# Mutating a nanobody against a DUF1330 protein

The surface covered by the nanobody ran across a helical stretch, neighbouring strands and charged loops of a DUF1330 domain-containing protein from a Hyphomicrobiales bacterium. All structures were models, and whether a mutation improved, impaired or maintained binding was decided by computation, with nothing measured.

Target sequence: MPAIMIALNTINRENPEALAAYADGAMPLIKAAGGKLAGRYVYEETIVGGGFPDVVFTVEFPSAQIIKDLFNSEAYQALIPHRNKAFTSFNVCICNAP

Starting nanobody: QVKLQESGGGLVQPGESLTLSCAVSVRMSDVQKAGWYRQAPGKQREMVASISKSGYTKYLDSVKGRFTVSRDNTKNTVKLQMNSLKPEDTAIYYCNADYFGGDFLYDYWGQGTQVTVSS

Backbone model:
């Protein structure tokens, strides 16, 4: 059953080197796991509420288990120090595919 | 590799104007957001002005009405027109741009240009 990964990221403007290190490591891992970009949305303006991310990515994977295995992998875990410096907020969830 | 290069800084008197320019090494139409930050000695870097790909602008409250950010897709530049300059505007001004490198959004900075408004 295909699954959708949603990533909600707020960039740490103080550390662009960590952002690049995370992106350069994570994107190949996502692609190798069969992730296909479904959408990317850059924040522009608030209408109601607050606390919105800078960017939202939607990525389709062949299954939810593949997403879980990716985030639990040693290769991905090695990127977490870069991730912690690269973002002031980093949230990922799995959603049902329509 | 995206490169940003600022120019146009200098020493001016209060009430005078300066135009800062930032040359961007990629097509400006592909830049998602660009803008200007500044950092005075002993202070944190703060956003001064930004302009989105769609043309939506945001400004620091203290510069609203005096500063205007614009982008020129033909010349691949981001500009900051600074009018009615005050000593409090003295800082290093940095160009900043968010750009999709492949599928991921990257954040790029220039080296900065000094603006000094005599007191």
């Amino acid at each position: 059953m295909p699954a959708i990964m949603i990533a909600l990221n707020t960039i740490n403007r103080e550390n662009p080197e960590a952002l690049a290190a995370y992106a350069d490591g994570a994107m190949p891992l996502i692609k190798a796991a069969g992730g296909k970009l479904a959408g990317r949305y850059v924040y522009e303006e608030t209408i109601v509420g607050g606390g919105f991310p800078d960017v939202v990515f939607t990525v389709e994977f062949p299954s939810a288990q593949i997403i879980k295995d990716l985030f639990n992998s040693e290769a991905y875990q090695a990127l977490i120090p870069h991730r912690n410096k690269a973002f002031t907020s980093f949230n990922v969830c799995i959603c049902n595919a329509p | 590799q995206v490169k940003l290069q600022e120019s146009g800084g200098g020493l001016v008197q209060p009430g005078e104007s300066l135009t800062l320019s930032c040359a961007v090494s990629v097509r400006m139409s592909d830049v998602q957001k660009a803008g200007w930050y500044r950092q005075a000695p002993g202070k944190q870097r703060e956003m001064v002005a930004s302009i989105s790909k769609s043309g939506y602008t945001k400004y620091l409250d203290s510069v609203k009405g005096r500063f205007t950010v614009s982008r020129d897709n033909t010349k691949n530049t981001v500009k900051l027109q600074m009018n009615s300059l005050k000593p409090e505007d003295t800082a290093i001004y940095y160009c900043n741009a968010d750009y999709f490198g492949g599928d991921f959004l990257y954040d790029y900075w220039g080296q900065g240009t000094q603006v000094t408004v005599s007191s």

Residues are numbered sequentially along each chain, without an antibody numbering scheme. At the start, the nanobody's CDR3 lay across the target's helix and strands, CDR1 reached target Val42, and CDR2 met target Glu44 and Glu45. Each mutant was built from the running best and compared with it.

## 1. Ser54Asn

Ser54 in CDR2 formed a hydrogen bond with target Glu44. Substituting asparagine was predicted to preserve binding, and the starting design remained the running best. The amide kept the bond and also rested against Glu44, suggesting that either small donor could serve this carboxylate.

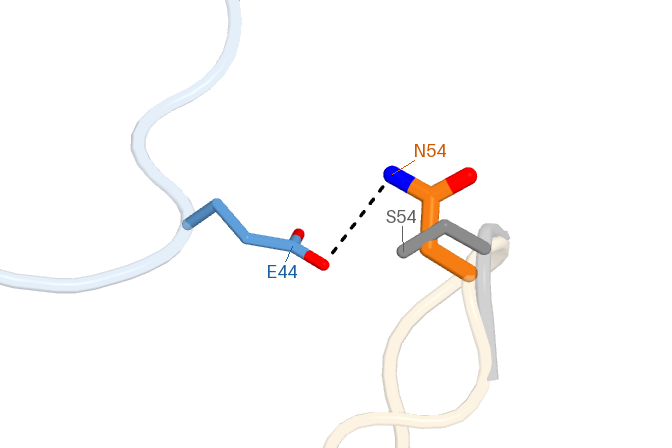
Ser54Asn beside target Glu44, with the old side chain in gray, the new one in orange and the target in blue. In every panel, a dashed line is a polar contact in that particular model; a bond that most other predictions lack is treated as absent in the text.

## 2. Lys33Arg

Lys33 in CDR1 sat near the similarly charged target Arg13. Arginine was expected to leave affinity about the same and was not kept. It placed another positive group beside Arg13, so the electrostatics probably changed little.

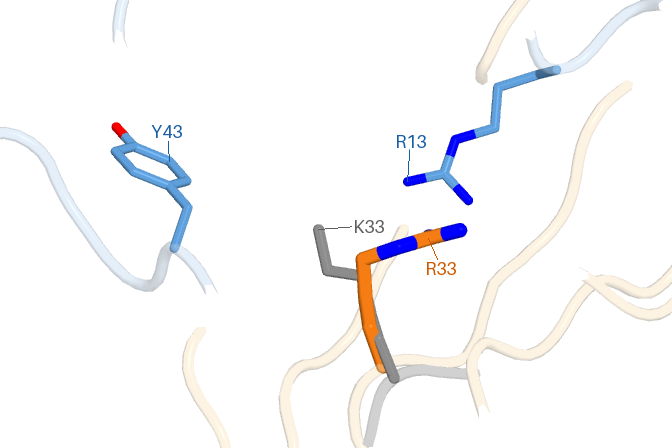
Lys33Arg with target Arg13 and Tyr43.

## 3. Tyr56Asn

The ring of Tyr56 in CDR2 lay against target Glu44 and Glu45. The asparagine mutant showed no clear predicted gain or loss and was set aside. Asn56 hydrogen-bonded to both glutamates while still leaning on Glu44, so polar bonds may have compensated for the missing ring.

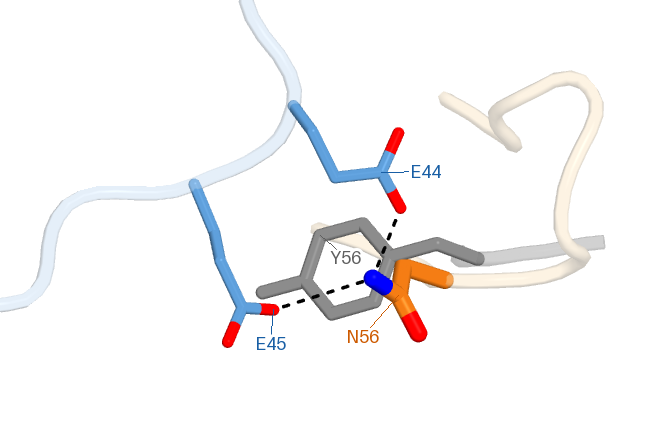
Tyr56Asn with target Glu44 and Glu45.

## 4. Gln32Asn

Gln32 in CDR1 rested on target Val42, a strand residue. Shortening it to asparagine was predicted to strengthen binding, and this mutant became the running best.

Asn32 still touched Val42, but the contacts of Phe104 in CDR3 changed. Its ring left target Leu19, Phe57 and Phe87 and met Tyr22, Ala26 and Ile30 along the helix. The shorter amide may have let the loops settle more favorably, although the local contact alone did not explain the gain.

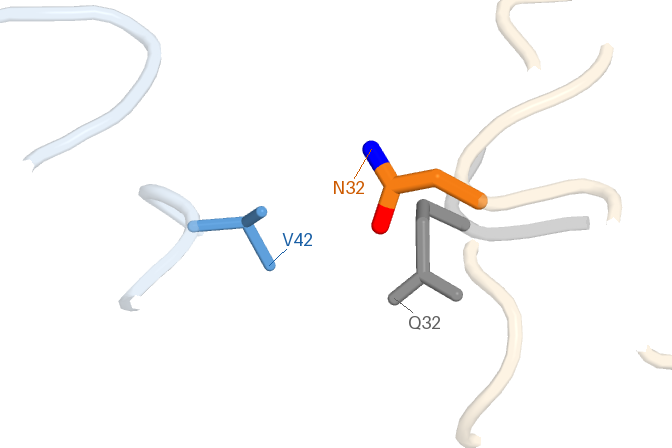
Gln32Asn next to target Val42.

## 5. Phe100Asp

Phe100 in CDR3 covered target Arg40, Val42 and Phe57. Aspartate here was predicted to weaken binding and was discarded.

Asp100 only grazed Arg40, and the nanobody shifted. Its Asp98 lost a salt bridge to target Arg13, and its Gly102 lost a backbone hydrogen bond to target Arg40. Its Tyr37 now bonded to Arg13, and its Lys33 to the backbone of target Tyr43. These new bonds apparently could not make up for a broad ring on the strands.

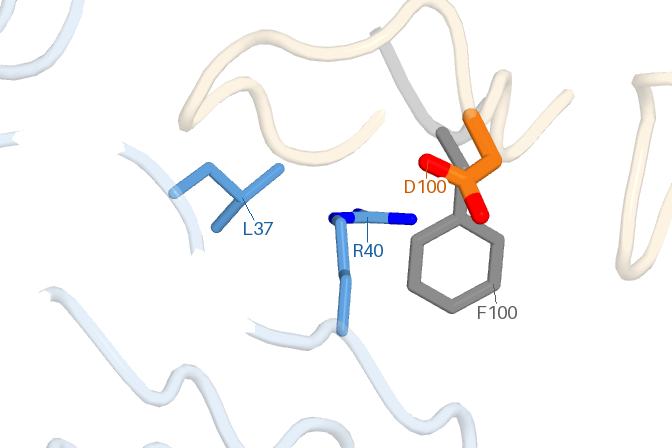
Phe100Asp with target Leu37 and Arg40, the old binder superimposed on the new pose.

## 6. Phe100Leu

Leucine was next to replace the ring lying over target Arg40, Val42 and Phe57. The result was a large predicted loss, and Phe100 stayed. No reliable binding arrangement emerged, so new contacts could not be assigned. Hydrophobicity alone seemed insufficient, pointing to a need for the flat aromatic shape, though why leucine fared worse than aspartate was unclear.

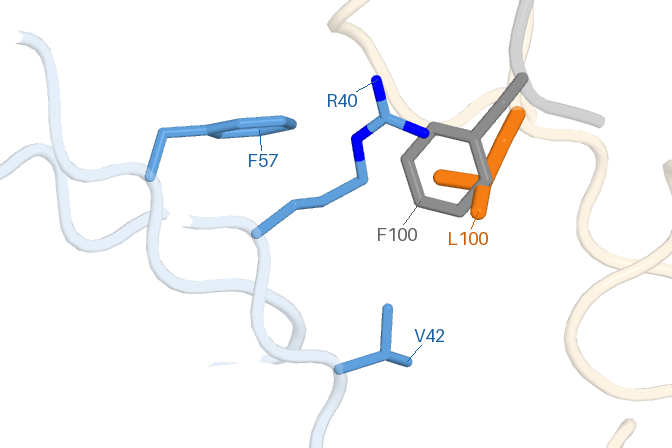
Phe100Leu with target Arg40, Val42 and Phe57.

## 7. Tyr106Trp

Tyr106 in CDR3 lay over Ala20 and Ala23 of the target helix and hydrogen-bonded to Asp24. Tryptophan was expected to reduce affinity sharply and was rejected. The complex could not be modelled with confidence. Plausibly, the larger indole fitted poorly against the helix and could not reproduce the hydroxyl's bond.

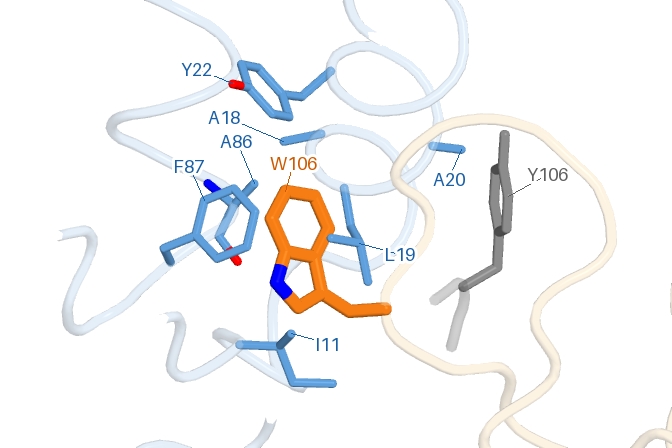
Tyr106Trp laid onto the earlier design's pose, with target residues including Leu19, Ala20, Tyr22 and Phe87.

## 8. Asn32Arg

Asn32, in contact with target Val42, was changed to arginine. This was predicted to diminish binding greatly, so asparagine was retained. The mutant had no dependable pose. Since asparagine had also outperformed glutamine, the site may have had little room for long side chains, and another positive charge near target Arg13 could have added to the difficulty.

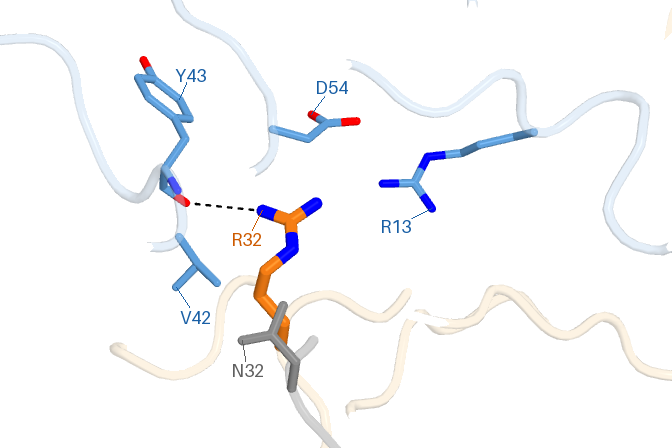
Asn32Arg with target Arg13, Val42, Tyr43 and Asp54.

## 9. Asp107Val

Asp107 in CDR3 touched target Ile11 and formed a salt bridge with target Arg13. Valine was predicted to boost binding and was carried forward in the new running best.

Val107 nestled against target Arg13 and Leu19. In the nanobody framework, Arg45 gained a salt bridge to target Glu14, and Trp109 came against Arg13. Exposed salt bridges often contribute little because both charges are well hydrated when apart. Nonpolar contact was probably worth more here, especially as nanobody Asp98 still paired with Arg13.

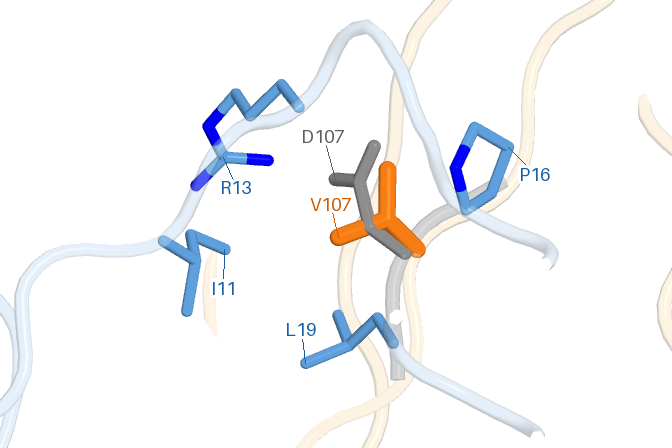
Asp107Val with target Ile11, Arg13, Pro16 and Leu19.

## 10. Phe104Tyr

Phe104 in CDR3 sat among target Tyr22, Ala23, Ala26, Met27 and Ile30. Adding a hydroxyl was predicted to leave binding essentially unchanged, and the running best stood. Tyr104 made narrower contact, with Ala23 and Met27, but an aromatic ring on this part of the helix appeared to suffice.

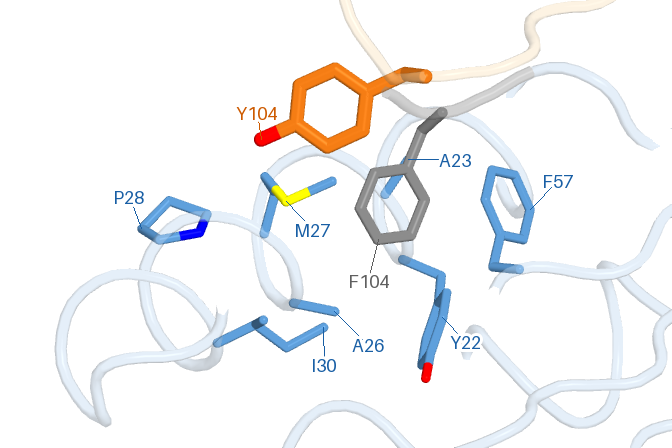
Phe104Tyr with target residues including Tyr22, Ala23, Ala26, Met27 and Ile30.

## 11. Lys33Glu

This mutation reversed the charge of Lys33, the neighbour of target Arg13. Expected affinity hardly moved, and lysine was kept. Glu33 only brushed Arg13 without forming a salt bridge, while nanobody Lys58 gained a hydrogen bond to the backbone of target Glu44. With lysine, arginine and glutamate performing alike, charge here seemed to matter little.

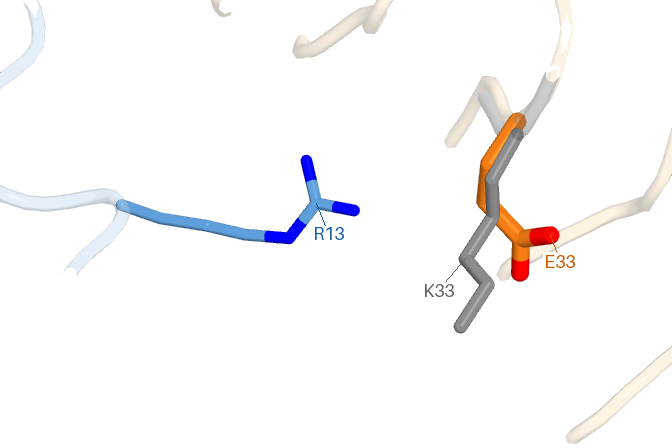
Lys33Glu near target Arg13.

## 12. Ala97Tyr

Ala97 in CDR3 made only glancing contact with target Arg13. Tyrosine was predicted to be neutral for binding and was not adopted. Its contact with Arg13 was just as marginal, so the added bulk apparently found nothing useful to cover.

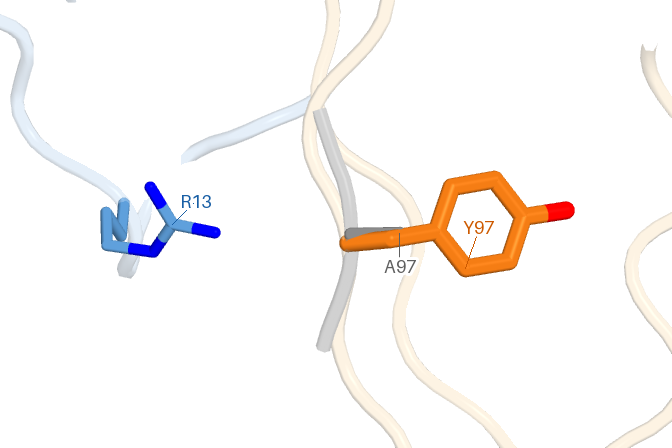
Ala97Tyr near target Arg13.

## 13. Met28Ile

Met28 in CDR1 had no persistent contact with the target. Isoleucine was expected to enhance affinity, and the mutant became the running best. Ile28 also stayed clear of the target, so contacts did not explain the result. A less flexible, branched side chain might have steadied CDR1, but that remained conjecture.

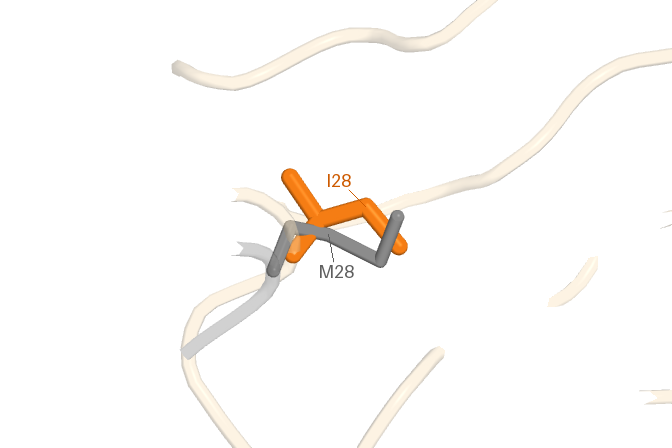
Ile28 replacing Met28, with no target residue close enough to be drawn.

## 14. Phe104Asp

Aspartate replaced the ring lodged among target Tyr22, Ala23, Ala26, Met27 and Ile30. A large predicted loss followed, and the mutation was dropped.

Asp104 made no lasting target contact, and its CDR3 neighbours rearranged. Phe100 left target Phe57 and met Ile11, while Asp103 moved from target Leu37 to Met27. Unlike phenylalanine or tyrosine, a short charged side chain was presumably unable to cover this largely nonpolar helix face.

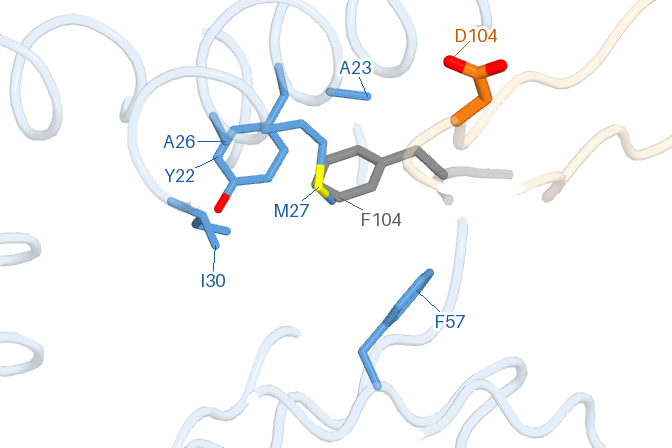
Phe104Asp with target Tyr22, Ala23, Ala26, Met27, Ile30 and Phe57.

## 15. Asp103Leu

Asp103 in CDR3 touched target Leu37 and made a backbone hydrogen bond to target Arg40. With leucine, predicted binding was comparable, and the running best did not change.

Leu103 contacted target Ile30, Leu37 and Val59 but lacked the hydrogen bond. Nearby, nanobody Phe100 traded target Phe57 for Val55, Phe104 picked up Phe57, and Leu105 reached Val55. The added hydrophobic contact may simply have balanced what was given up.

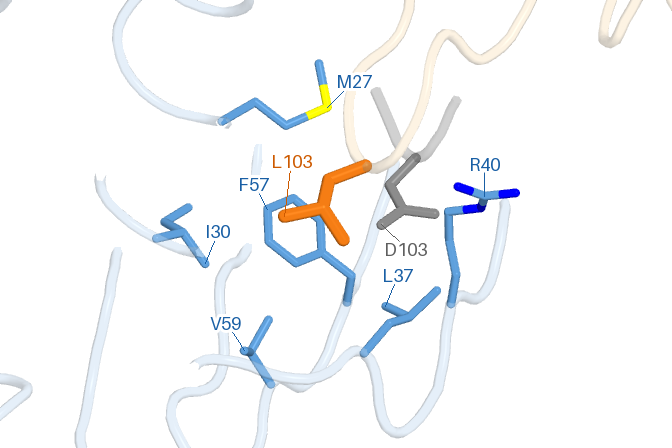
Asp103Leu with target residues including Ile30, Leu37, Arg40 and Val59.

## 16. Phe100Asn

Phe100, still spanning target Arg40, Val42 and Phe57, was mutated to asparagine. Binding was predicted to weaken, so the phenylalanine remained.

Asn100 touched only Arg40. Nanobody Phe104 left target Tyr22 and Ala26 for Leu19 and Phe57 and gained a backbone hydrogen bond to Arg40. Acidic, aliphatic and neutral polar replacements had now all fallen short, supporting the inference that the strands favored an aromatic ring.

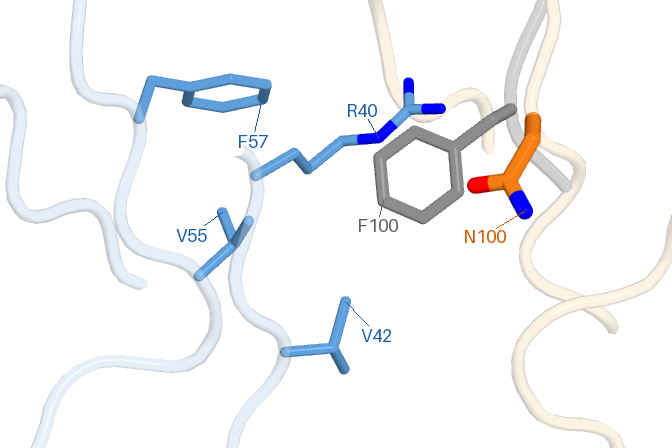
Phe100Asn with target Arg40, Val42, Val55 and Phe57.

## 17. Tyr56Phe

This mutation removed the hydroxyl from Tyr56, which lay against target Glu44 and Glu45. Affinity was expected to hold steady, and tyrosine stayed in place. Phe56 made the same contacts. Together with the asparagine mutant, this suggested that neither the hydroxyl nor the ring was essential.

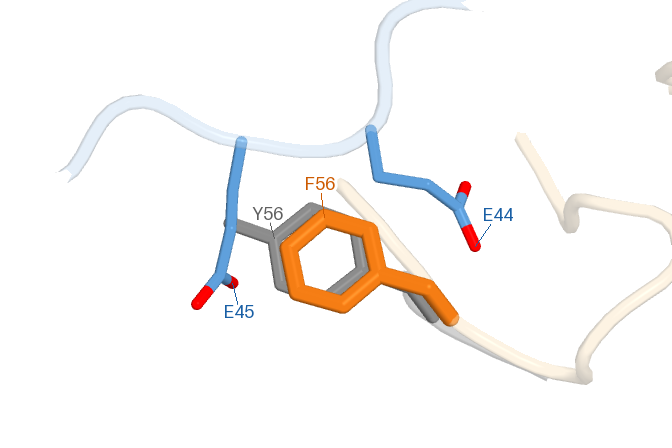
Tyr56Phe with target Glu44 and Glu45.

## 18. Tyr106Ser

Serine took the place of Tyr106, which covered target Ala20 and Ala23 and bonded to Asp24. It was predicted to diminish binding and was not carried forward.

Ser106 merely skimmed target Leu19, while nanobody Phe104 lost target Ala26 and gained Leu19 and Phe57. Serine had a hydroxyl but probably lacked the reach to use it. Given the tryptophan result, tyrosine appeared to offer both the appropriate size and a well-placed donor.

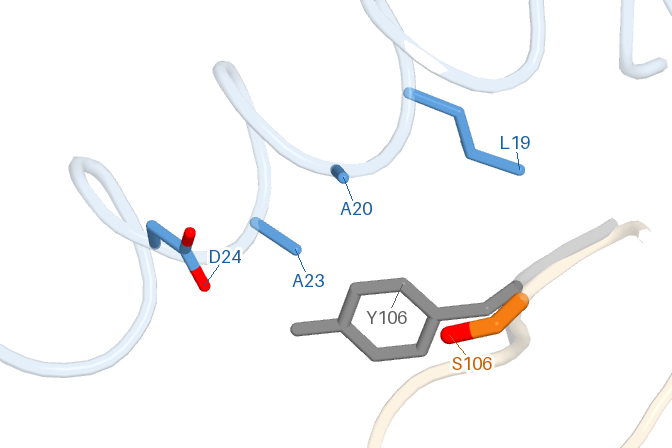
Tyr106Ser with target Leu19, Ala20, Ala23 and Asp24.

## The resulting design

The best design overall was mutant 13, carrying Met28Ile/Gln32Asn/Asp107Val. Its interface was modelled with confidence, and it was predicted to bind far more strongly than the starting nanobody.

Final nanobody: QVKLQESGGGLVQPGESLTLSCAVSVRISDVNKAGWYRQAPGKQREMVASISKSGYTKYLDSVKGRFTVSRDNTKNTVKLQMNSLKPEDTAIYYCNADYFGGDFLYVYWGQGTQVTVSS

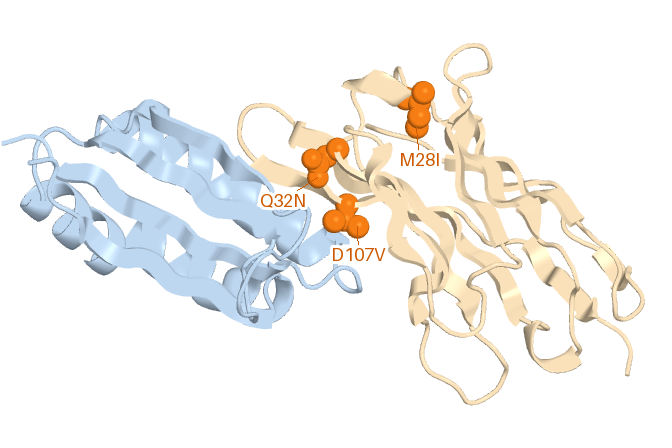
The whole final complex, with the target in pale blue, the nanobody in pale orange and the side chains that differ from the start as orange spheres.

## What this target wants from a binder

Above all, the predictions favored aromatic side chains in CDR3. These were phenylalanine at position 100 over target Arg40, Val42 and Phe57, phenylalanine or tyrosine at 104 on the helix around Ala23 and Met27, and tyrosine at 106 covering Ala20 and Ala23 while bonding to Asp24.

They also favored a short amide at nanobody position 32 beside target Val42, valine over aspartate at 107 beside target Arg13 and Leu19, and isoleucine at 28 for reasons unknown. Nanobody Asp98 and Arg45 supplied salt bridges to target Arg13 and Glu14, though neither was itself mutated. Positions 33, 54, 56, 97 and 103 tolerated the substitutions tried, without a clear predicted gain.

The changes to avoid, by these predictions, were leucine, aspartate or asparagine at 100, aspartate at 104, tryptophan or serine at 106, and arginine at 32.